Mutating a nanobody against a TIR domain-containing protein

Target, a TIR domain-containing protein from Archangium violaceum: MVGRLLEVRLPAMSGDYQYDVFLSYRRKWPALDWVQNHFYQRLEGLLGEALPHPPRIFMDTREIETGQEWPLVLQEALKSSRCIVTVWSAEYFRSPWCVAELKSMLKREQLLGYRTESHPDRRLVYPVLFSDGKLLPDYTQGILYRDLREWSIPDPVFAQSKKIIGFHKEMMKLTEELSKLILEAPPWQDNWPIDIPEVSSATTIPVPRLP

Starting nanobody binder, numbered sequentially like the target: DVQLVESGGGLVQAGGSLRLSCAASGFTSSDHIRYWGRQAPGKGREWVSGIDQDGSATAYASSVKGRFTISRDNAKNTLYLQMNNLKPEDTALYYCVKPAGDSDVFIHFVLYFFYWGQGTQVTVSS

In silico complex, binder last:
Amino acid sequence: MVGRLLEVRLPAMSGDYQYDVFLSYRRKWPALDWVQNHFYQRLEGLLGEALPHPPRIFMDTREIETGQEWPLVLQEALKSSRCIVTVWSAEYFRSPWCVAELKSMLKREQLLGYRTESHPDRRLVYPVLFSDGKLLPDYTQGILYRDLREWSIPDPVFAQSKKIIGFHKEMMKLTEELSKLILEAPPWQDNWPIDIPEVSSATTIPVPRLP
Amino acid sequence: DVQLVESGGGLVQAGGSLRLSCAASGFTSSDHIRYWGRQAPGKGREWVSGIDQDGSATAYASSVKGRFTISRDNAKNTLYLQMNNLKPEDTALYYCVKPAGDSDVFIHFVLYFFYWGQGTQVTVSS
């Protein structure tokens, strides 16, 4: 939703999940390059080996343009995703849109009673730690994550390093765990909660033009 | 002090209906996601249904979906569970539940603690 000045209705859902995984990451170096060069292809390939169907992963590679309607595309994808994989870089938590994606799925978990006495091992949020996490917000406390900092090298040359074997083993463990989240996901419903970041409506500042 | 008082339980024949209520005090109910849970004889506690702060989003266990409806009246600090087409396997002690955590800012932070009411017994005879 784009503030109070524009009333944006969420689009009608398709009647089932469209994606197994919503891949949430900050589209800024170094996480962007790491996801595009190393993480996504291994996630997709190994998850395909772990699932009885081809994996459907939402990954928006386009930047959100100024004045464009970010919320509709990402909101629809998020509501239509069984779970979320979040790449926790320092810049991830500085993005209101990334935080909204994470919080929406955390609210879905809470609505379902996940991570409680009734469902202590059920989850929809699968975080990976990309960079040093001293800036982790309080609302992430108690959320288990997979620590990938040893392998968070964005440069393409990483694929030729000796570390790639360890990274592959970690990705195998990740995709095995993630496949369980996907297969155990609750039935789709059209009213999954969404936490939409507020867009500032307070500023109509004349922009200096033409020098 | 948080207090949760369930009512509306009873003995009912299979196919019947009951409406459970939970009167809450000691907190602002509209700040929290709320739940119904149940415990059948000899079984552990089972999550039944959840509802978000304004009632716009709900979720149900597969065993009750389509038959039970969770709702809330925030002006009265009251949570409801409408139970239709009851079956003998629905026999249980039903609890209303509140997460122990603070406001929406910490909704995921502390899901390890809950306040539970004393429960209201629902018995479904064949």
């Amino acid at each position: 939703m784009v503030g109070r000045l524009l009333e944006v209705r969420l689009p009608a859902m398709s009647g089932d999940y469209q994606y197994d995984v919503f891949l949430s990451y900050r589209r800024k170096w170094p996480a962007l390059d790491w996801v595009q060069n190393h993480f996504y292809q291994r996630l997709e390939g190994l998850l395909g080996e772990a699932l009885p169907h081809p994996p459907r992963i939402f990954m928006d590679t386009r930047e959100i343009e100024t004045g464009q309607e970010w919320p509709l595309v990402l909101q629809e994808a998020l509501k239509s995703s069984r779970c979320i994989v979040t790449v926790w870089s320092a810049e991830y938590f500085r993005s209101p849109w990334c935080v909204a994606e994470l919080k929406s799925m955390l609210k879905r978990e809470q609505l379902l009673g996940y991570r409680t006495e009734s469902h202590p091992d059920r989850r929809l949020v699968y975080p990976v730690l990309f960079s040093d996490g001293k800036l982790l917000p309080d609302y992430t406390q108690g959320i288990l994550y997979r620590d990938l900092r040893e392998w968070s090298i964005p440069d393409p040359v990483f694929a030729q390093s000796k570390k790639i074997i360890g990274f592959h083993k970690e990705m195998m463990k990740l995709t095995e765990e993630l496949s369980k989240l996907i297969l155990e996901a609750p039935p789709w419903q059209d009213n999954w909660p969404i936490d939409i970041p507020e867009v500032s409506s307070a500023t109509t500042i004349p922009v200096p033009r033409l020098p | 002090d948080v207090q949760l008082v369930e009512s509306g339980g009873g003995l009912v024949q299979a196919g019947g209906s009951l409406r459970l209520s939970c009167a809450a005090s000691g907190f602002t109910s509209s700040d929290h996601i709320r739940y119904w849970g149940r415990q059948a004889p000899g079984k552990g506690r089972e999550w039944v249904s959840g509802i978000d702060q304004d009632g716009s989003a709900t979720a149900y266990a597969s065993s009750v979906k389509g038959r039970f409806t969770i709702s809330r009246d925030n002006a009265k600090n009251t949570l409801y569970l409408q139970m239709n087409n009851l079956k003998p396997e629905d026999t249980a002690l039903y609890y209303c539940v509140k997460p122990a955590g603070d406001s929406d800012v910490f909704i995921h932070f502390v899901l390890y603690f809950f306040y539970w009411g004393q429960g209201t017994q629902v018995t479904v005879s064949s």

Every structure and outcome here is a computed prediction, and none comes from a measurement.

1. What happens when the binder takes p.Thr58Ile and p.Ala59Leu in CDR2, plus p.Leu111Ser in CDR3? Prediction: binding is weaker than for the parent, the best design so far. In the parent, Thr58 makes a backbone hydrogen bond to target Gln189, Ala59 rests on target Leu111, and the binder's own Leu111 grazes target Arg115 and Thr116. The variant cannot be placed reliably, so the cause stays open.

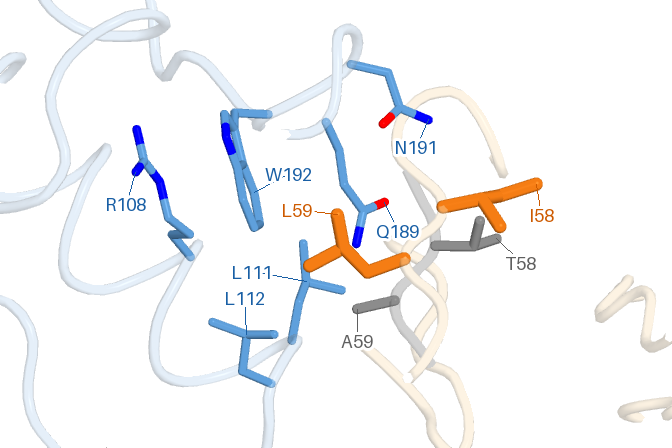
Mutations p.Ala59Leu and p.Thr58Ile with target Leu111 and Gln189, showing old side chains in gray, new ones in orange and target residues in blue. Each close-up shows one of several predicted models, with close polar atoms joined by dashes; a bond that most other predictions lack is treated as absent in the text.

2. How does p.Ala57Asn in CDR2 fare alone? Prediction: it is computed to be unfavorable. The methyl group of Ala57 lies against target Pro193. A polar amide may suit that nonpolar ring less well, though there is no dependable model of the variant to confirm it.

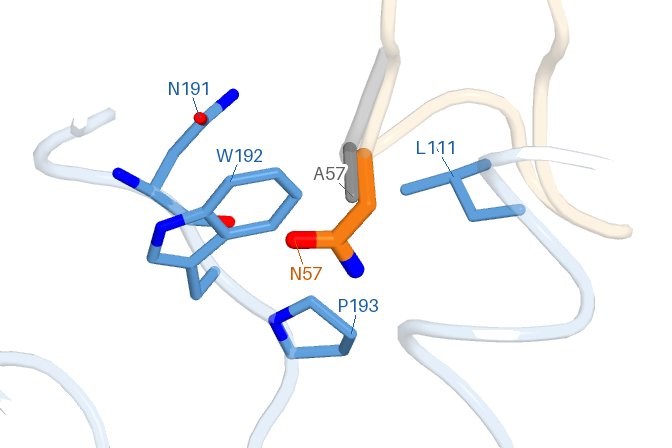
Mutation p.Ala57Asn with target Asn191 and Pro193.

3. What about p.Gly50Leu and p.Thr58Leu in CDR2, with p.His108Ile in CDR3? Prediction: binding weakens. In the parent, Gly50 just reaches target Leu111, His108 brushes target Tyr139, and Thr58 bonds to target Gln189. Leucine might be crowded where glycine fits, but the variant's position is too uncertain to tell.

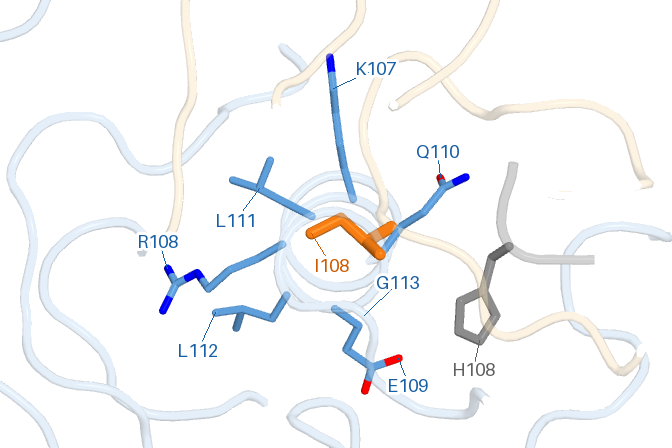
Mutation p.His108Ile, overlaid on the parent's pose, with target Lys107, Gln110 and Leu111.

4. What do two threonines do, p.Ile33Thr in CDR1 and p.Ala57Thr in CDR2? Prediction: the pair is unfavorable, and no trustworthy complex emerges. The parent's Ile33 leans on target Gln110, in a helix, and its Ala57 on target Pro193. Hydroxyl groups may be poor additions to these packing contacts, though either mutation could be responsible.

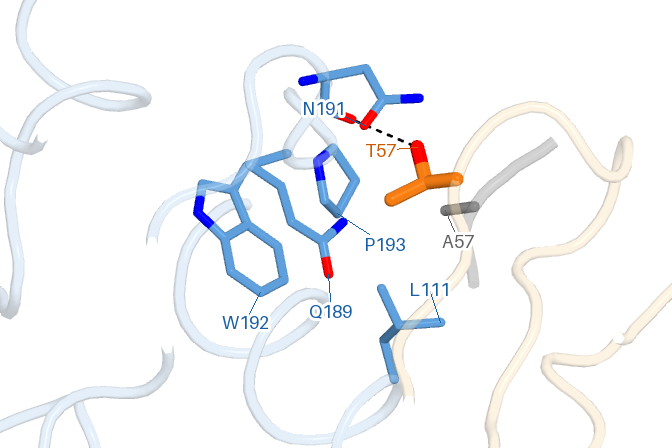
Mutation p.Ala57Thr with target Leu111, Asn191 and Pro193.

5. Where do p.Tyr35Lys in CDR1 and p.Phe109Tyr in CDR3 lead? Prediction: to weaker binding, with no settled arrangement on the target. Tyr35 lies against target Gln110 and hydrogen-bonds to its backbone, while Phe109 has no consistent partner. Trading the engaged ring for a flexible, charged chain is the likelier cost, but this round does not isolate it.

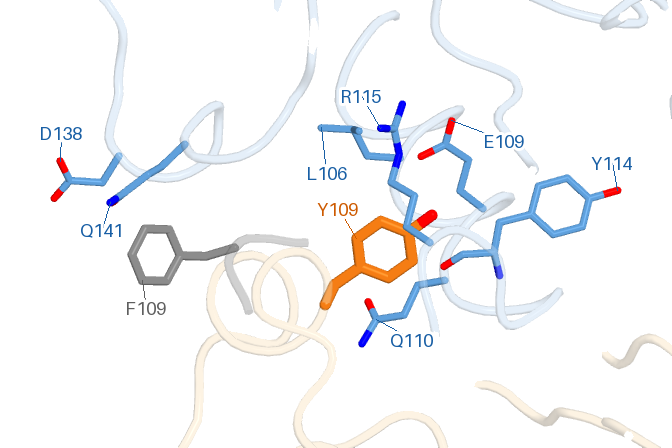
Mutation p.Phe109Tyr, overlaid on the parent's pose, with target Leu106, Gln110 and Arg115.

6. And if p.Phe109Tyr comes with p.Pro99Val, also in CDR3? Prediction: binding is about unchanged, and the parent stays. Val99 packs against target Gln110, which proline only skims, while Tyr109 finds no lasting contact. Binder Ile33 gains target Lys107, and framework Trp47 gains target Gly113 and a hydrogen bond to the backbone of target Leu111. Tyr35, however, loses its bond to target Gln110, so gains and loss may cancel.

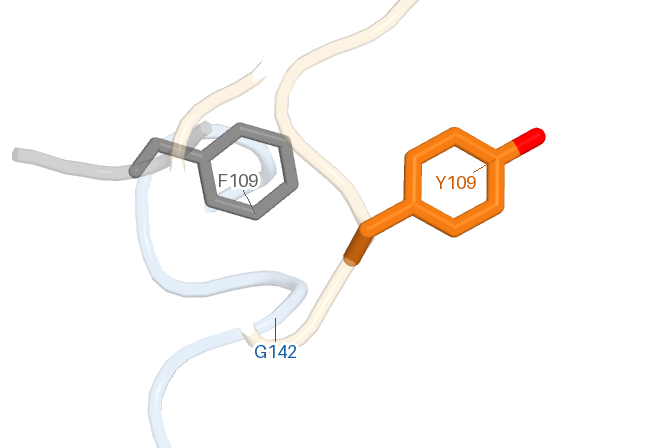
Mutation p.Phe109Tyr, with the parent overlaid on the new pose, and target Gly142.

7. How does CDR2 respond to p.Asp52Asn, p.Thr58Phe and p.Ala59Val? Prediction: the set is computed to be unfavorable. In the parent, Asp52 lightly touches target Lys107 and Leu111, Thr58 bonds to target Gln189, and Ala59 meets target Leu111. Extra bulk at 58 and 59 might disturb that fit, but the variant yields no reliable contacts to examine.

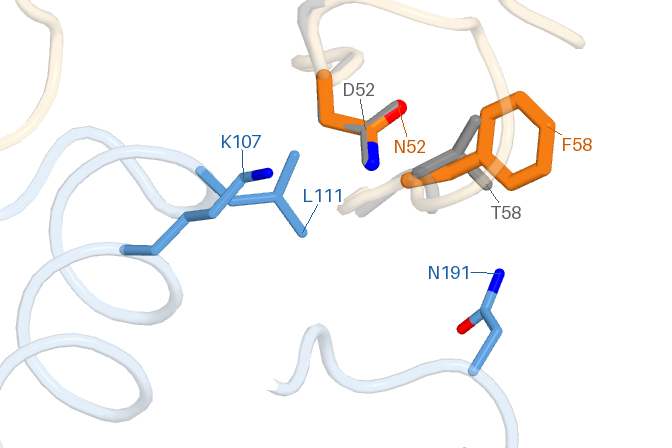
Mutations p.Asp52Asn and p.Thr58Phe, overlaid on the parent's pose, with target Lys107, Leu111 and Asn191.

8. What follows from p.Ser56Pro in CDR2, with p.Ile107Leu and p.Leu111Tyr in CDR3? Prediction: binding is weaker. The original contacts are all glancing: Ser56 with target Asn191, Ile107 with target Gln110, and binder Leu111 with target Arg115 and Thr116. With the variant's placement unresolved, they do not explain the loss.

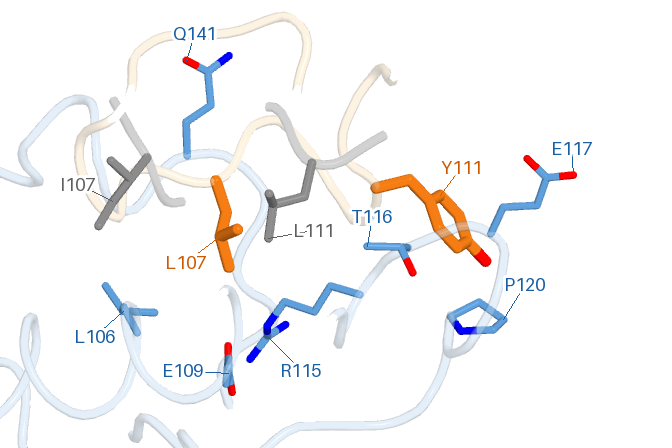
Mutations p.Ile107Leu and p.Leu111Tyr, overlaid on the parent's pose, with target Leu106, Arg115 and Thr116.

9. What if p.Leu111Gly removes that CDR3 side chain altogether? Prediction: the effect is roughly neutral, and the starting design remains the parent. Leucine's faint contact with target Arg115 and Thr116 disappears, and glycine makes no stable replacement, suggesting that leucine contributes little here.

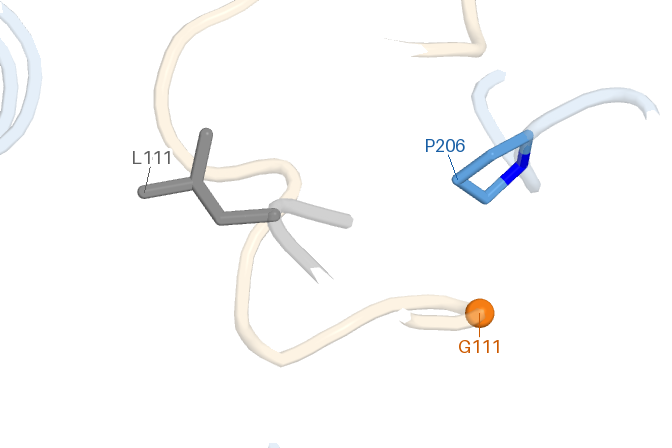
Mutation p.Leu111Gly, with the parent overlaid on the new pose, and target Pro206.

10. How do p.Ile107Arg, p.Leu111Ile and p.Tyr112Ile act together in CDR3? Prediction: binding is stronger, and all three enter the new parent. Ile111 nestles against target Thr116, Glu117 and Pro120. Where Tyr112 only grazes target Arg115, Ile112 forms backbone-to-backbone hydrogen bonds with target Arg115 and Glu117 and rests on Thr116. Arg107 exchanges a light touch on target Gln110 for equally light ones on Asp138, Gln141 and Gly142. Binder Phe106 also gains target Leu106, and Phe114 adds packing and a backbone hydrogen bond to target Glu117. Beta-branched isoleucines favor an extended backbone, which may help CDR3 pair with this target loop, though no single mutation can be credited.

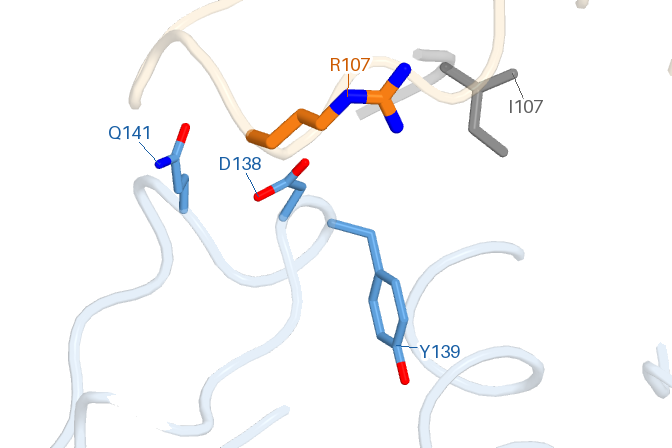
Mutation p.Ile107Arg, with the previous parent overlaid on the new pose, and target Asp138, Tyr139 and Gln141.

11. What do p.Gly50Trp and p.Thr58Val in CDR2 do to this parent? Prediction: they are strongly unfavorable, leaving no credible bound structure. Gly50 sits just within reach of target Leu111, and Thr58 has its backbone bond to target Gln189. As in round 3, position 50 may lack room, but both rounds also replace Thr58.

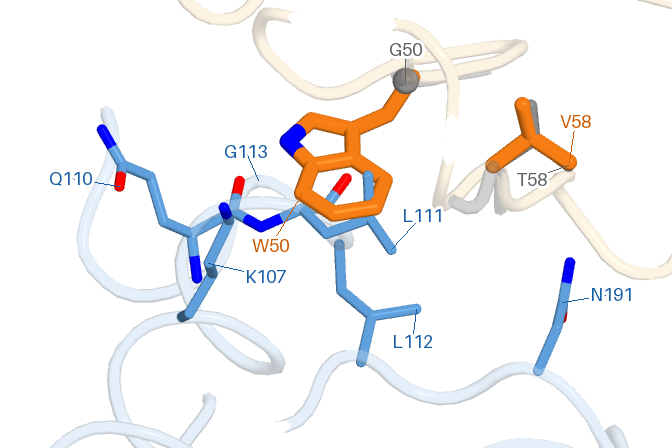
Mutations p.Gly50Trp and p.Thr58Val, overlaid on the parent's pose, with target Leu111 and Asn191.

12. What comes of p.Asp52Thr in CDR2 with p.Phe114Tyr in CDR3? Prediction: binding is far weaker. In this parent, Asp52 forms a salt bridge with target Lys107, and Phe114 covers target Thr116 and Glu117, with a backbone bond to the latter. Threonine removes a charge and tyrosine adds a hydroxyl, but without a reliable model their effects cannot be separated.

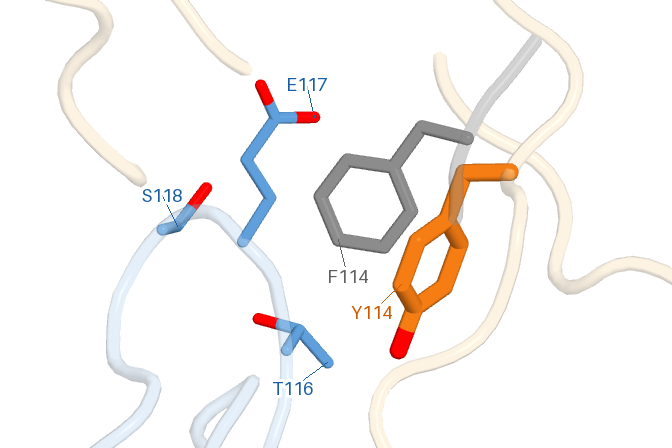
Mutation p.Phe114Tyr with target Thr116, Glu117 and Ser118.

13. How does p.Phe114Leu fare alone? Prediction: it is computed to be favorable and is carried forward. Leucine keeps the packing against target Thr116 and Glu117, although the backbone bonds from binder positions 112 and 114 to Glu117 drop out. A smaller aliphatic group may fit this loop more easily; the contacts themselves do not explain the gain.

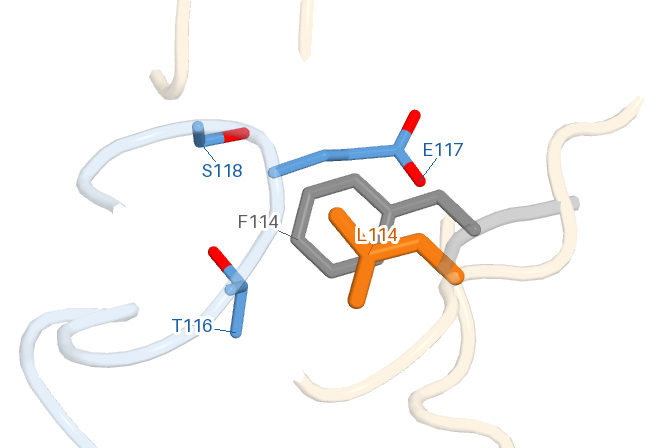
Mutation p.Phe114Leu with target Thr116, Glu117 and Ser118.

14. What about p.Tyr35Asn in CDR1 with p.Ala57Val in CDR2? Prediction: binding weakens, so neither is kept. Tyr35 bonds to the backbone of target Gln110 and lies on Gly113, whereas Asn35 bonds to the backbone of target Leu111. Position 57 shifts from target Pro193 to Leu111 and Asn191. Binder Ile33 gains target Lys107, and framework Arg45 gains a salt bridge to target Glu117 and a backbone bond to Ser118. Yet binder Leu114 and Trp116 both lose Glu117, and the new contacts apparently fail to repay the old.

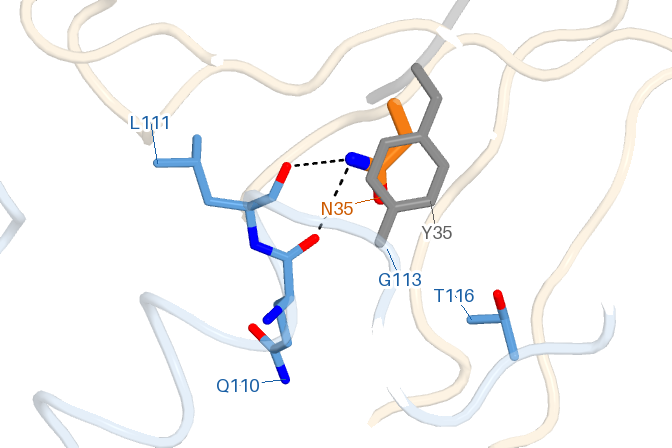
Mutation p.Tyr35Asn with target Gln110, Leu111 and Gly113.

15. What do two leucines do, p.Asp52Leu in CDR2 and p.His108Leu in CDR3? Prediction: binding is stronger, and both join the parent. Leu52 gives up the salt bridge to target Lys107 but packs against Lys107, Leu111 and Pro193. Leu108 settles on target Trp88 and Leu106, where histidine only skims Gly142. Binder Ala57 moves from target Pro193 to Asn191. Burying nonpolar surface plausibly outweighs the lost charge pair, though each leucine's share is unknown.

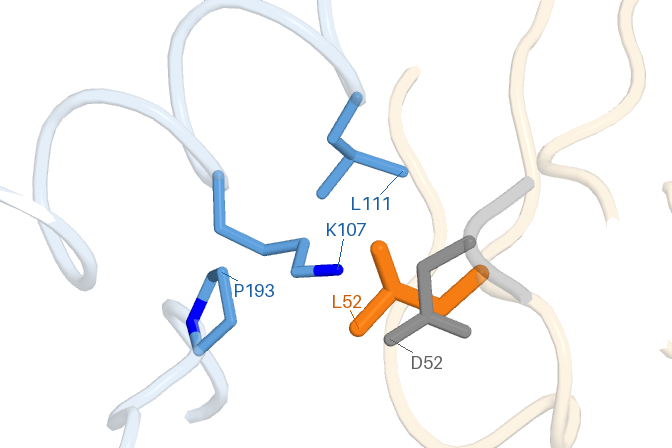
Mutation p.Asp52Leu with target Lys107, Leu111 and Pro193.

16. What results from p.Ile33Val in CDR1 and p.Phe106Leu in CDR3? Prediction: the pair is strongly unfavorable and is dropped. The parent's Ile33 presses on target Gln110, while its Phe106 now only brushes target Leu106. Shrinking them may loosen packing or alter the loops, but the variant cannot be positioned well enough to say.

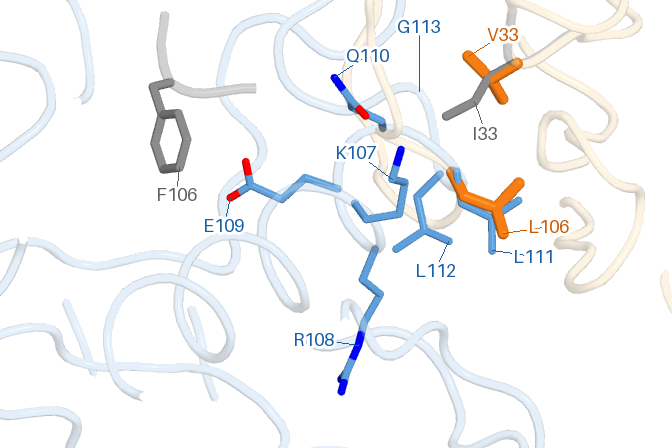
Mutations p.Phe106Leu and p.Ile33Val, overlaid on the parent's pose, with target Lys107, Gln110 and Leu111.

The best design comes from round 15 and carries p.Asp52Leu, p.Ile107Arg, p.His108Leu, p.Leu111Ile, p.Tyr112Ile and p.Phe114Leu. Its predicted binding is far stronger than the starting design's, and its interface is modelled with confidence.

Final sequence: DVQLVESGGGLVQAGGSLRLSCAASGFTSSDHIRYWGRQAPGKGREWVSGILQDGSATAYASSVKGRFTISRDNAKNTLYLQMNNLKPEDTALYYCVKPAGDSDVFRLFVIIFLYWGQGTQVTVSS

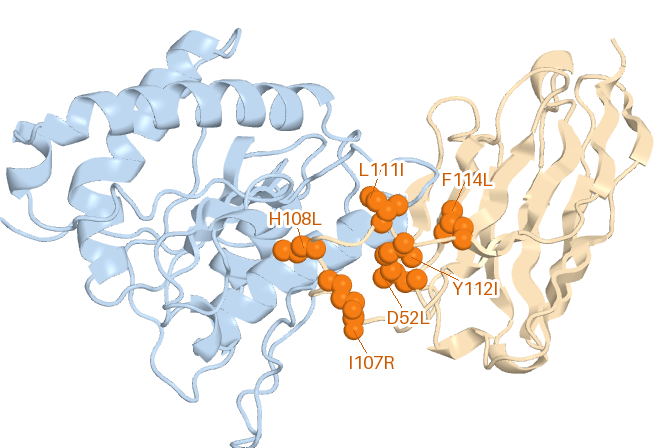
The whole final complex, with the target pale blue, the binder pale orange and side chains that differ from the start as orange spheres.

For this target, the predictions favor aliphatic packing supported by backbone hydrogen bonds. Along the target loop from Arg115 to Pro120, they favor isoleucine at binder positions 111 and 112 and leucine at 114. In the final model, Ile112 pairs with the backbone of target Arg115, while the Leu114 backbone and framework Trp116 hydrogen-bond to target Glu117. Leucines at 52 and 108 are favored together, the first covering target Lys107, Leu111 and Pro193, the second target Trp88 and Leu106.

The predictions also favor keeping binder Ile33 and Tyr35 at target Gln110, the aromatic Trp47 on target Leu112 and His119, and the compact Ala57, Thr58 and Ala59 against target Asn191, Gln189 and Leu111, respectively. They disfavor asparagine at 57. Bulk at 50, 58 or 59, replacement of Tyr35, and smaller side chains at 33 and 106 also look worth avoiding, although those warnings rest on combined mutations.